The target is a surface-adhesin E family protein from Acinetobacter.

Target sequence: MKAFILTIGFITSNLCYAADWKLVAESTDDVRTYLDIETLNYHSNDNSVSVWSKVNNIKEQLDSGVVTEYKTLDYYFCSSRTSTTVKGIAYDKQGNILETSDSTIGPSNIVPGSVEDTVFNYVCKNPKFGINTQMLKDDLIEES

Starting nanobody, numbered sequentially along the chain: EVQLVESGGGLVQAGGSLRLSCVASGITIKNHQMAWYRQPPGNERDWVATIDGEFTYYADSVKGRFTVSRDNAKNTLYLQMNSLEPEDTATYYCWDKFLLIWGQGTLVTVSS

The predicted pose of the binder on its target:
């Protein structure tokens, strides 16, 4: 019997499910904000893009445990340049969910230079997801 | 058991100042994106100011008059309101983005 080939293949197969997190902000305390590119979802009914974000490299005590990561589901409205957060999840270092939250706050204006502004420019101007964004740009450019 | 509790509202004459407090319990707010909103009587809830790490952001209507800050040792968010105008009359709420929780609100009334 020559080999343990199945062991390596099995390990490699499990690693293929890793999320594609893109770093979008880092604070002076090394708190990091990421965007999960694989969760970008375009909604044609209101010209919005939804995406999961995470904030990690934290250590915060809740009654339910020690939080090392928060994830939020955010909507970016490409026509109005507004955003809102609709879900929040707190995780411990083992990946257990400590808290979940839902919100229905209406969208608010995106502040220039904020983390939301960086994400807005990425998701609303990304050619892969921004067909409606490109059409809006073309309309604005041609309004002369 | 996570709670945000606002205080410091009241009646003040135009041109006056107030400082609102939002004390958090059951959560450490140090690294949270948090905001102040206000709801004028009979109107929708409007964004006022946001703090995210070291950065602060303000609605145009309050820029230069209001200051948001955070005291991590007291686990407390503040809104310093100067040069108050009757249009600032509202119930003021603090909000946490990560847990999507609101405080109960504190009423500010600015008399002319």
């Amino acid at each position: 019997m020559k080999a343990f080939i199945l062991t390596i293949g099995f390990i490699t197969s499990n690693l293929c499910y890793a999320a594609d997190w893109k770093l979008v902000a880092e604070s002076t305390d090394d708190v990091r904000t990421y965007l999960d590119i694989e969760t970008l979802n375009y909604h044609s009914n209101d010209n919005s893009v939804s995406v999961w974000s995470k904030v990690n490299n934290i250590k915060e005590q809740l009654d339910s445990g020690v939080v090392t990561e928060y994830k939020t589901l955010d909507y970016y409205f490409c026509s109005s340049r507004t955003s809102t957060t609709v879900k929040g999840i707190a995780y411990d270092k083992q990946g257990n969910i400590l808290e979940t939250s839902d919100s229905t706050i209406g969208p608010s204006n995106i502040v220039p230079g904020s983390v939301e502004d960086t994400v807005f420019n990425y998701v609303c101007k990304n050619p892969k997801f921004g067909i409606n964004t490109q059409m809006l740009k073309d309309d604005l450019i041609e309004e002369s | 058991e996570v709670q945000l509790v606002e205080s410091g509202g009241g009646l003040v004459q135009a041109g006056g100042s107030l400082r609102l407090s939002c004390v958090a319990s059951g959560i450490t707010i140090k690294n949270h994106q948090m905001a102040w909103y206000r709801q004028p009587p009979g109107n929708e809830r409007d964004w006022v100011a946001t703090i995210d790490g070291e950065f602060t952001y303000y609605a145009d209507s309050v820029k230069g008059r209001f200051t948001v800050s955070r005291d991590n040792a007291k686990n407390t968010l503040y809104l310093q309101m100067n040069s108050l105008e009757p249009e600032d009359t509202a119930t003021y709420y603090c909000w946490d983005k990560f847990l999507l929780i609101w405080g109960q609100g504190t009423l500010v009334t600015v008399s002319s």

Every structure and binding outcome here is a computed prediction, and none has been measured in an experiment.

Q: Is Q33R/K97Y likely to harm the nanobody's binding?

A: Yes, likely very much. In the starting design, binder Gln33 hydrogen-bonds to target Glu116, and binder Lys97 forms salt bridges with target Asp74 and Glu116. The variant has no reliable modelled position on the target. Losing the lysine's charge is a plausible cause, though either substitution could be responsible. The starting design remains the parent, the best design so far, on which each step builds.

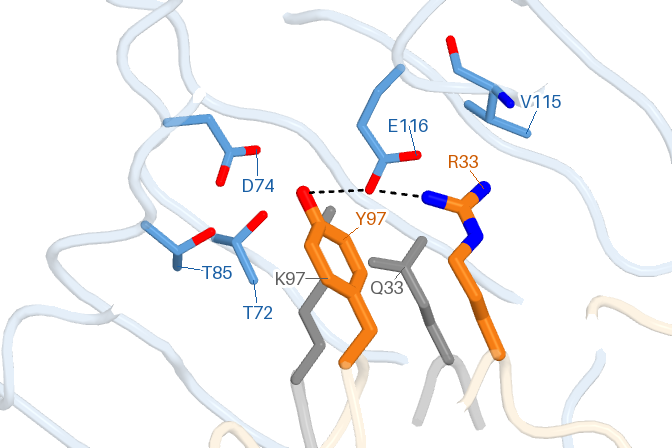
Q33R/K97Y near target Asp74, Thr85 and Glu116, with old side chains gray, new ones orange and target residues blue. The close-ups each come from a single predicted structure, whose polar contacts are dashed; a bond that most other predictions lack is treated as absent in the text.

Q: Is the F98W variant worth pursuing for binding?

A: No, it is predicted to bind far worse. Phe98, in the binder's CDR3 loop, rests against target Val55 and Tyr70. With tryptophan no convincing complex emerges, perhaps because the double ring is too bulky for this spot.

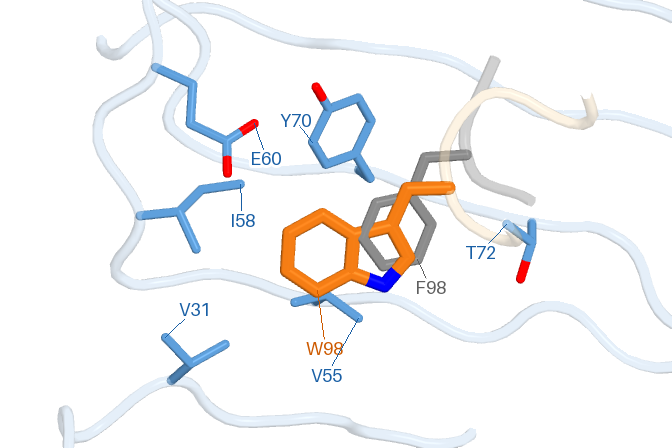
F98W beside target Val55, Tyr70 and Thr72.

Q: Is binding lower or higher after F98G?

A: Much lower, by prediction. Glycine removes the ring that meets target Val55 and Tyr70, and the binder's placement again becomes uncertain. Lost packing and a floppier loop could both contribute.

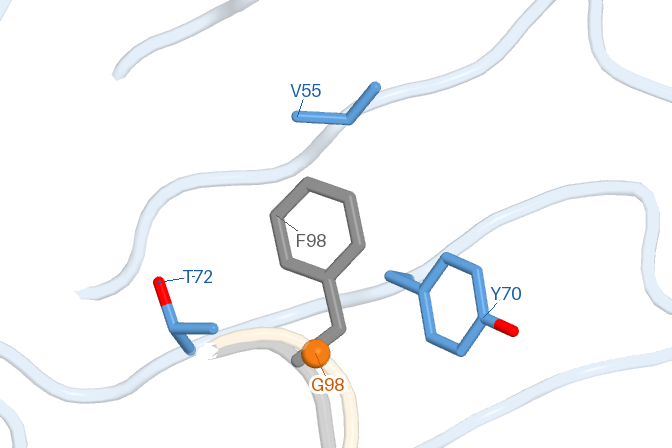
F98G laid onto the parent's pose, with target Val55, Tyr70 and Thr72.

Q: What would you expect E54Y/L99W to do to binding strength, if anything?

A: Probably weaken it greatly. Binder Glu54 only grazes target Thr28, whereas binder Leu99 lies against target Tyr70 and makes a backbone hydrogen bond to Ser101. The variant cannot be placed with confidence. Crowding at position 99 is a reasonable suspect, but the pair does not isolate it.

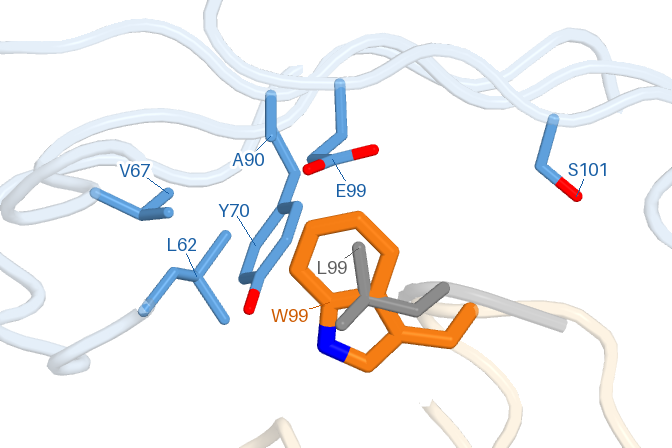
L99W among target Leu62, Tyr70, Glu99 and Ser101.

Q: Is the Q33K variant worse at binding than the parent?

A: No, it is predicted to be far better, and it becomes the parent. In CDR1, the glutamine's hydrogen bond to target Glu116 gives way to a salt bridge and close packing. Lysine's long, positively tipped chain seems well suited to this acidic residue. The binder's CDR2 also gains contacts with target Val111, Pro112 and Gly113, while binder Asn31 loses its packing against target Val31.

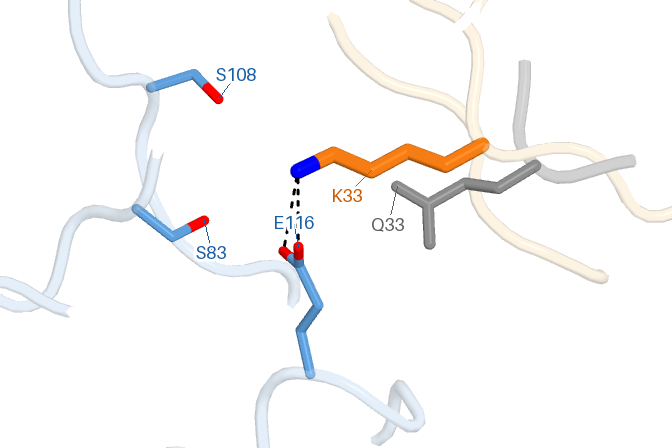
Q33K with target Ser83, Ser108 and Glu116.

Q: Is W95T/F98Y likely to be harmful to binding?

A: No, it is likely beneficial, and both substitutions carry forward. Binder Thr95 still touches target Ile105, and binder Tyr98 keeps the contacts with target Val55 and Tyr70, though not Thr72. Binder Tyr37, Lys97 and Leu100 newly meet target Gly106, Ile105 and Val86, respectively. The smaller residue at 95 may let its neighbours settle closer, but the gain belongs to the pair.

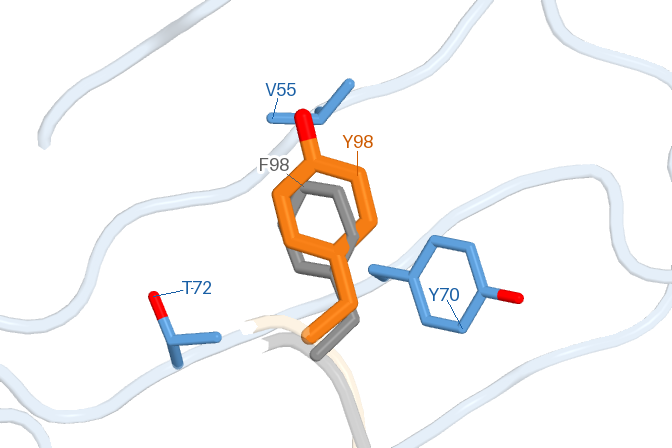
F98Y beside target Val55, Tyr70 and Thr72.

Q: Is H32D/L100W worth pursuing?

A: No, its predicted binding is far worse, with no dependable pose. In the parent, His32 hydrogen-bonds to target Glu60, and Leu100 nestles among target Thr85, Val86, Lys87, Ser103 and Ile105. Aspartate could repel Glu60, tryptophan could overfill the leucine's space, or both.

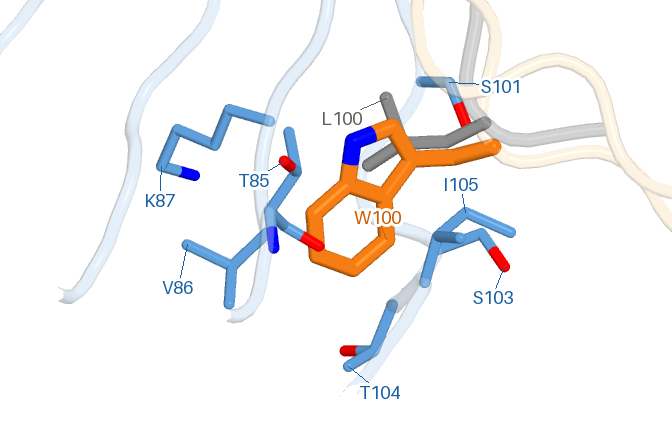
L100W laid onto the parent's pose, near target Thr85, Lys87, Ser103 and Ile105.

Q: Does N31H leave binding lower or higher?

A: Higher, in the prediction, and this variant is the new parent. Binder Asn31 only brushes target Asp29, while histidine lies against target Asp29, Val31 and Ile58. Its ring probably covers surface that the smaller amide cannot.

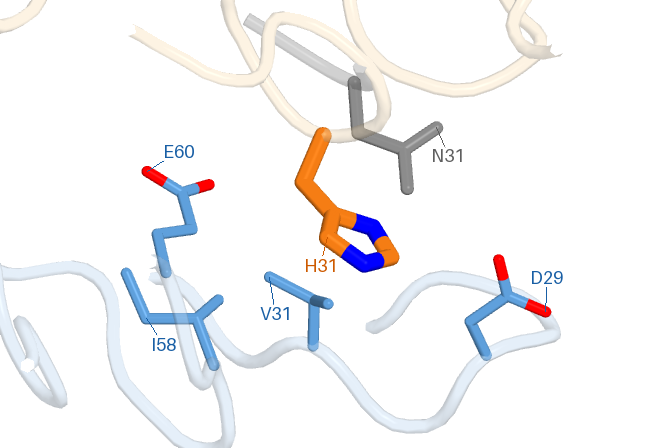
N31H with target Asp29, Val31 and Ile58.

Q: What, if anything, should we expect I101T to do to binding?

A: Probably nothing, so the parent stays. Either side chain merely skims target Ile105, which suggests a peripheral position. Binder Lys97 gains a salt bridge to target Glu116, without evident benefit.

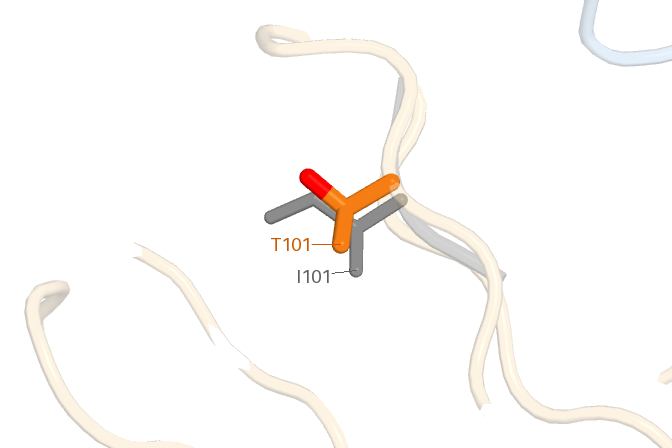
I101T, with no target residue close enough to be drawn.

Q: Does the Y57L/L99I variant bind worse than the parent?

A: No, it is predicted to be about equivalent, and it is not kept. Binder position 57 holds on to target Val111 and trades Ser114 for Asn109 and Pro112. Binder Ile99 gives up the leucine's packing against target Tyr70 and its backbone hydrogen bond to Ser101. New hydrogen bonds from binder Lys33 to target Ser83 and Ser108 may offset those losses.

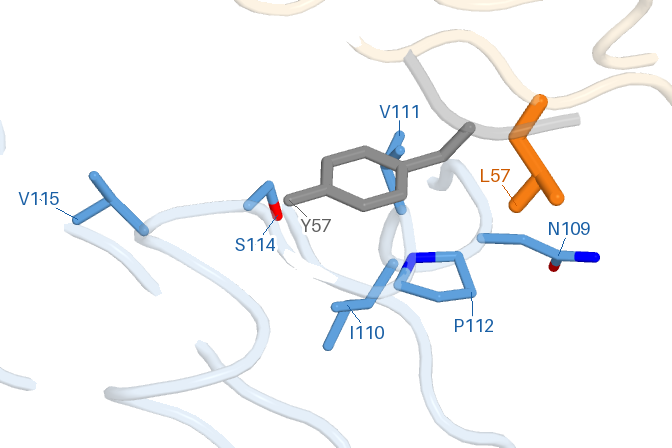
Y57L near target Asn109, Val111, Pro112 and Ser114.

Q: Is T95I/L100I likely to hurt binding?

A: Yes, it likely does. Binder position 95 still meets target Ile105. Binder Ile100 keeps the leucine's neighbours but loses the backbone hydrogen bond to target Ser103. Isoleucine branches close to the backbone, which might disturb that bond, although added bulk at 95 could also matter.

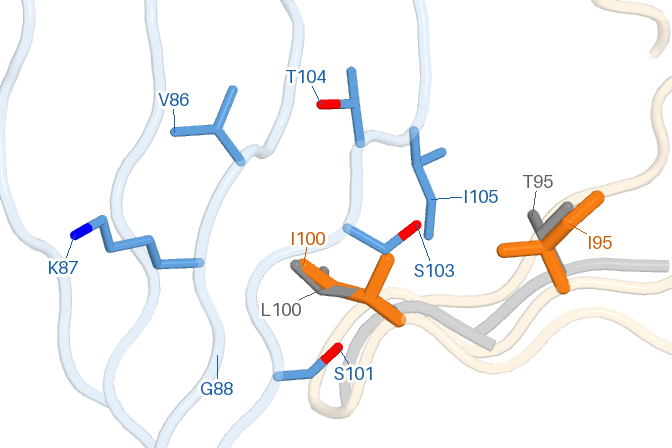
T95I/L100I with target Val86, Lys87, Ser103 and Ile105.

Q: Is the H31N/T95W variant worth pursuing?

A: No, it is predicted to bind far worse. Back as asparagine, binder residue 31 hardly reaches target Asp29 and Val31. Binder Trp95 still touches target Ile105, but binder Tyr37 loses its hold on target Gly106 and Pro107, including a backbone hydrogen bond. The drop exceeds the earlier gain from N31H alone, suggesting that the small Thr95 matters too.

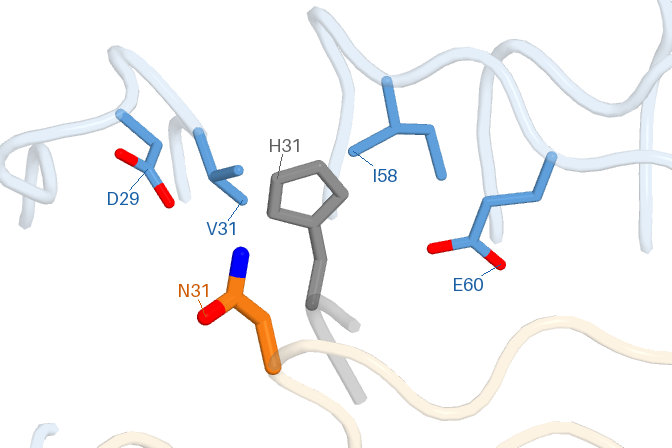
H31N beside target Asp29, Val31 and Ile58.

Q: Is binding lower or higher after Y57F/L100R?

A: Far lower, as modelled. Binder Arg100 leaves most of the leucine's contacts to form salt bridges with target Asp74 and Glu116. The pose shifts, binder Phe57 has no stable contact, and binder His31 comes away from target Asp29 and Val31. New salt bridges apparently cannot pay for this much lost fit.

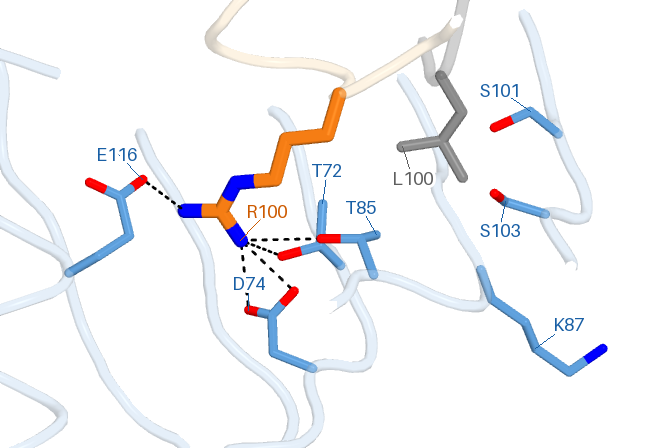
L100R with target Asp74, Thr85 and Glu116.

Q: What would you expect G53Y/Y57D to do to binding strength?

A: Probably strengthen it, and both substitutions join the parent. Binder Gly53 has no lasting contact, whereas tyrosine hydrogen-bonds to target Ser27 and Asp29. Binder Asp57 stays against target Val111 and swaps Ser114 for Pro112, and binder His31 gains a hydrogen bond to target Asp29. The tyrosine's reach to these polar residues is an appealing explanation, but neither substitution is tested alone.

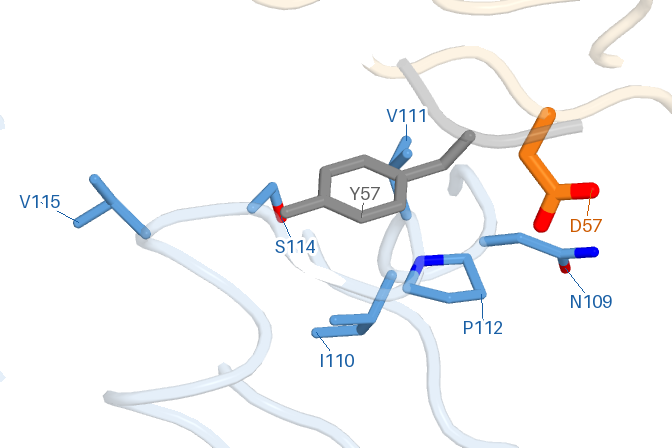
Y57D near target Val111, Pro112 and Ser114.

Q: Is K33L/F55Y worse at binding than the parent?

A: No, the prediction is about the same, and the parent stands. Binder Leu33 lies against target Glu116 without a salt bridge, and either ring at binder position 55 covers target Gly113 and Ser114. In this background, packing at 33 may matter more than charge, unless the tyrosine is compensating.

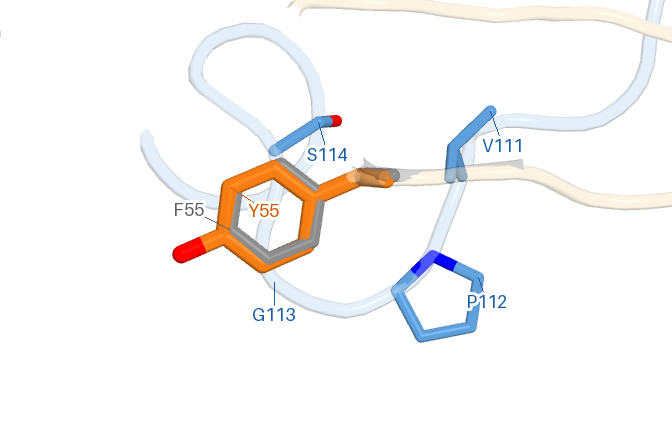
F55Y beside target Gly113 and Ser114.

Q: Is H32K/Y58L likely to be harmful to binding?

A: No, it is likely neutral, and it is not carried forward. Binder Lys32 replaces the histidine's hydrogen bond to target Glu60 with a salt bridge and adds a hydrogen bond to target Tyr70. Binder position 58 loses only a glancing contact with target Asn109. The new bonds bring no net gain, possibly because packing against target Val31 and Thr85 is reduced.

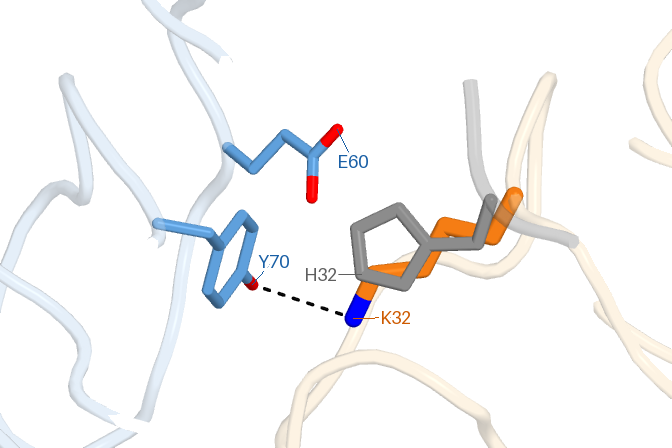
H32K with target Glu60 and Tyr70.

The best design overall carries N31H/Q33K/G53Y/Y57D/W95T/F98Y. It is predicted to bind far better than the start, with a confidently modelled interface.

Final sequence: EVQLVESGGGLVQAGGSLRLSCVASGITIKHHKMAWYRQPPGNERDWVATIDYEFTDYADSVKGRFTVSRDNAKNTLYLQMNSLEPEDTATYYCTDKYLLIWGQGTLVTVSS

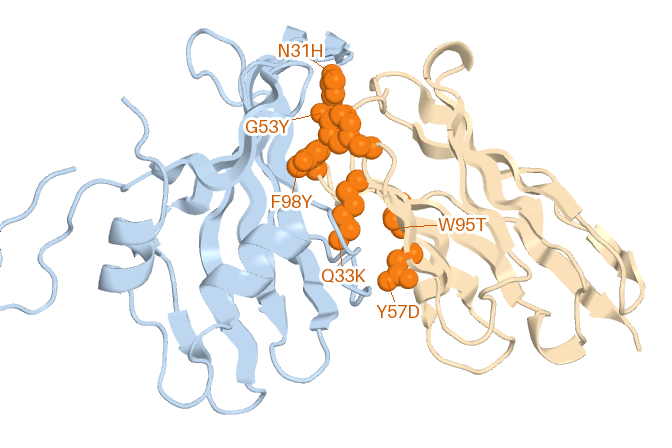
The final complex, with the target pale blue, the binder pale orange and side chains that differ from the start as orange spheres.

The predictions favor a binder whose CDR3 fits closely against the target's strands. That means Lys97 pairing with target Asp74 and Glu116, a single aromatic ring at 98 against target Val55 and Tyr70, and Leu100 among target Thr85, Lys87 and Ile105. A small threonine at binder position 95 appears to help framework Tyr37 reach the target's Gly106 and Pro107.

Around that core, they favor binder His31 by target Asp29 and Val31, a hydrogen-bond donor at 32 for target Glu60, and lysine, or perhaps leucine, at 33 against target Glu116. Binder Tyr53 and Asp57 are favored as a pair, while position 101 seems tolerant.

They argue against glycine or tryptophan at binder position 98, and against restoring tryptophan at 95. Lys97 and Leu100 look best left alone, since every variant that replaces either is predicted to bind worse, although each also carries a second substitution.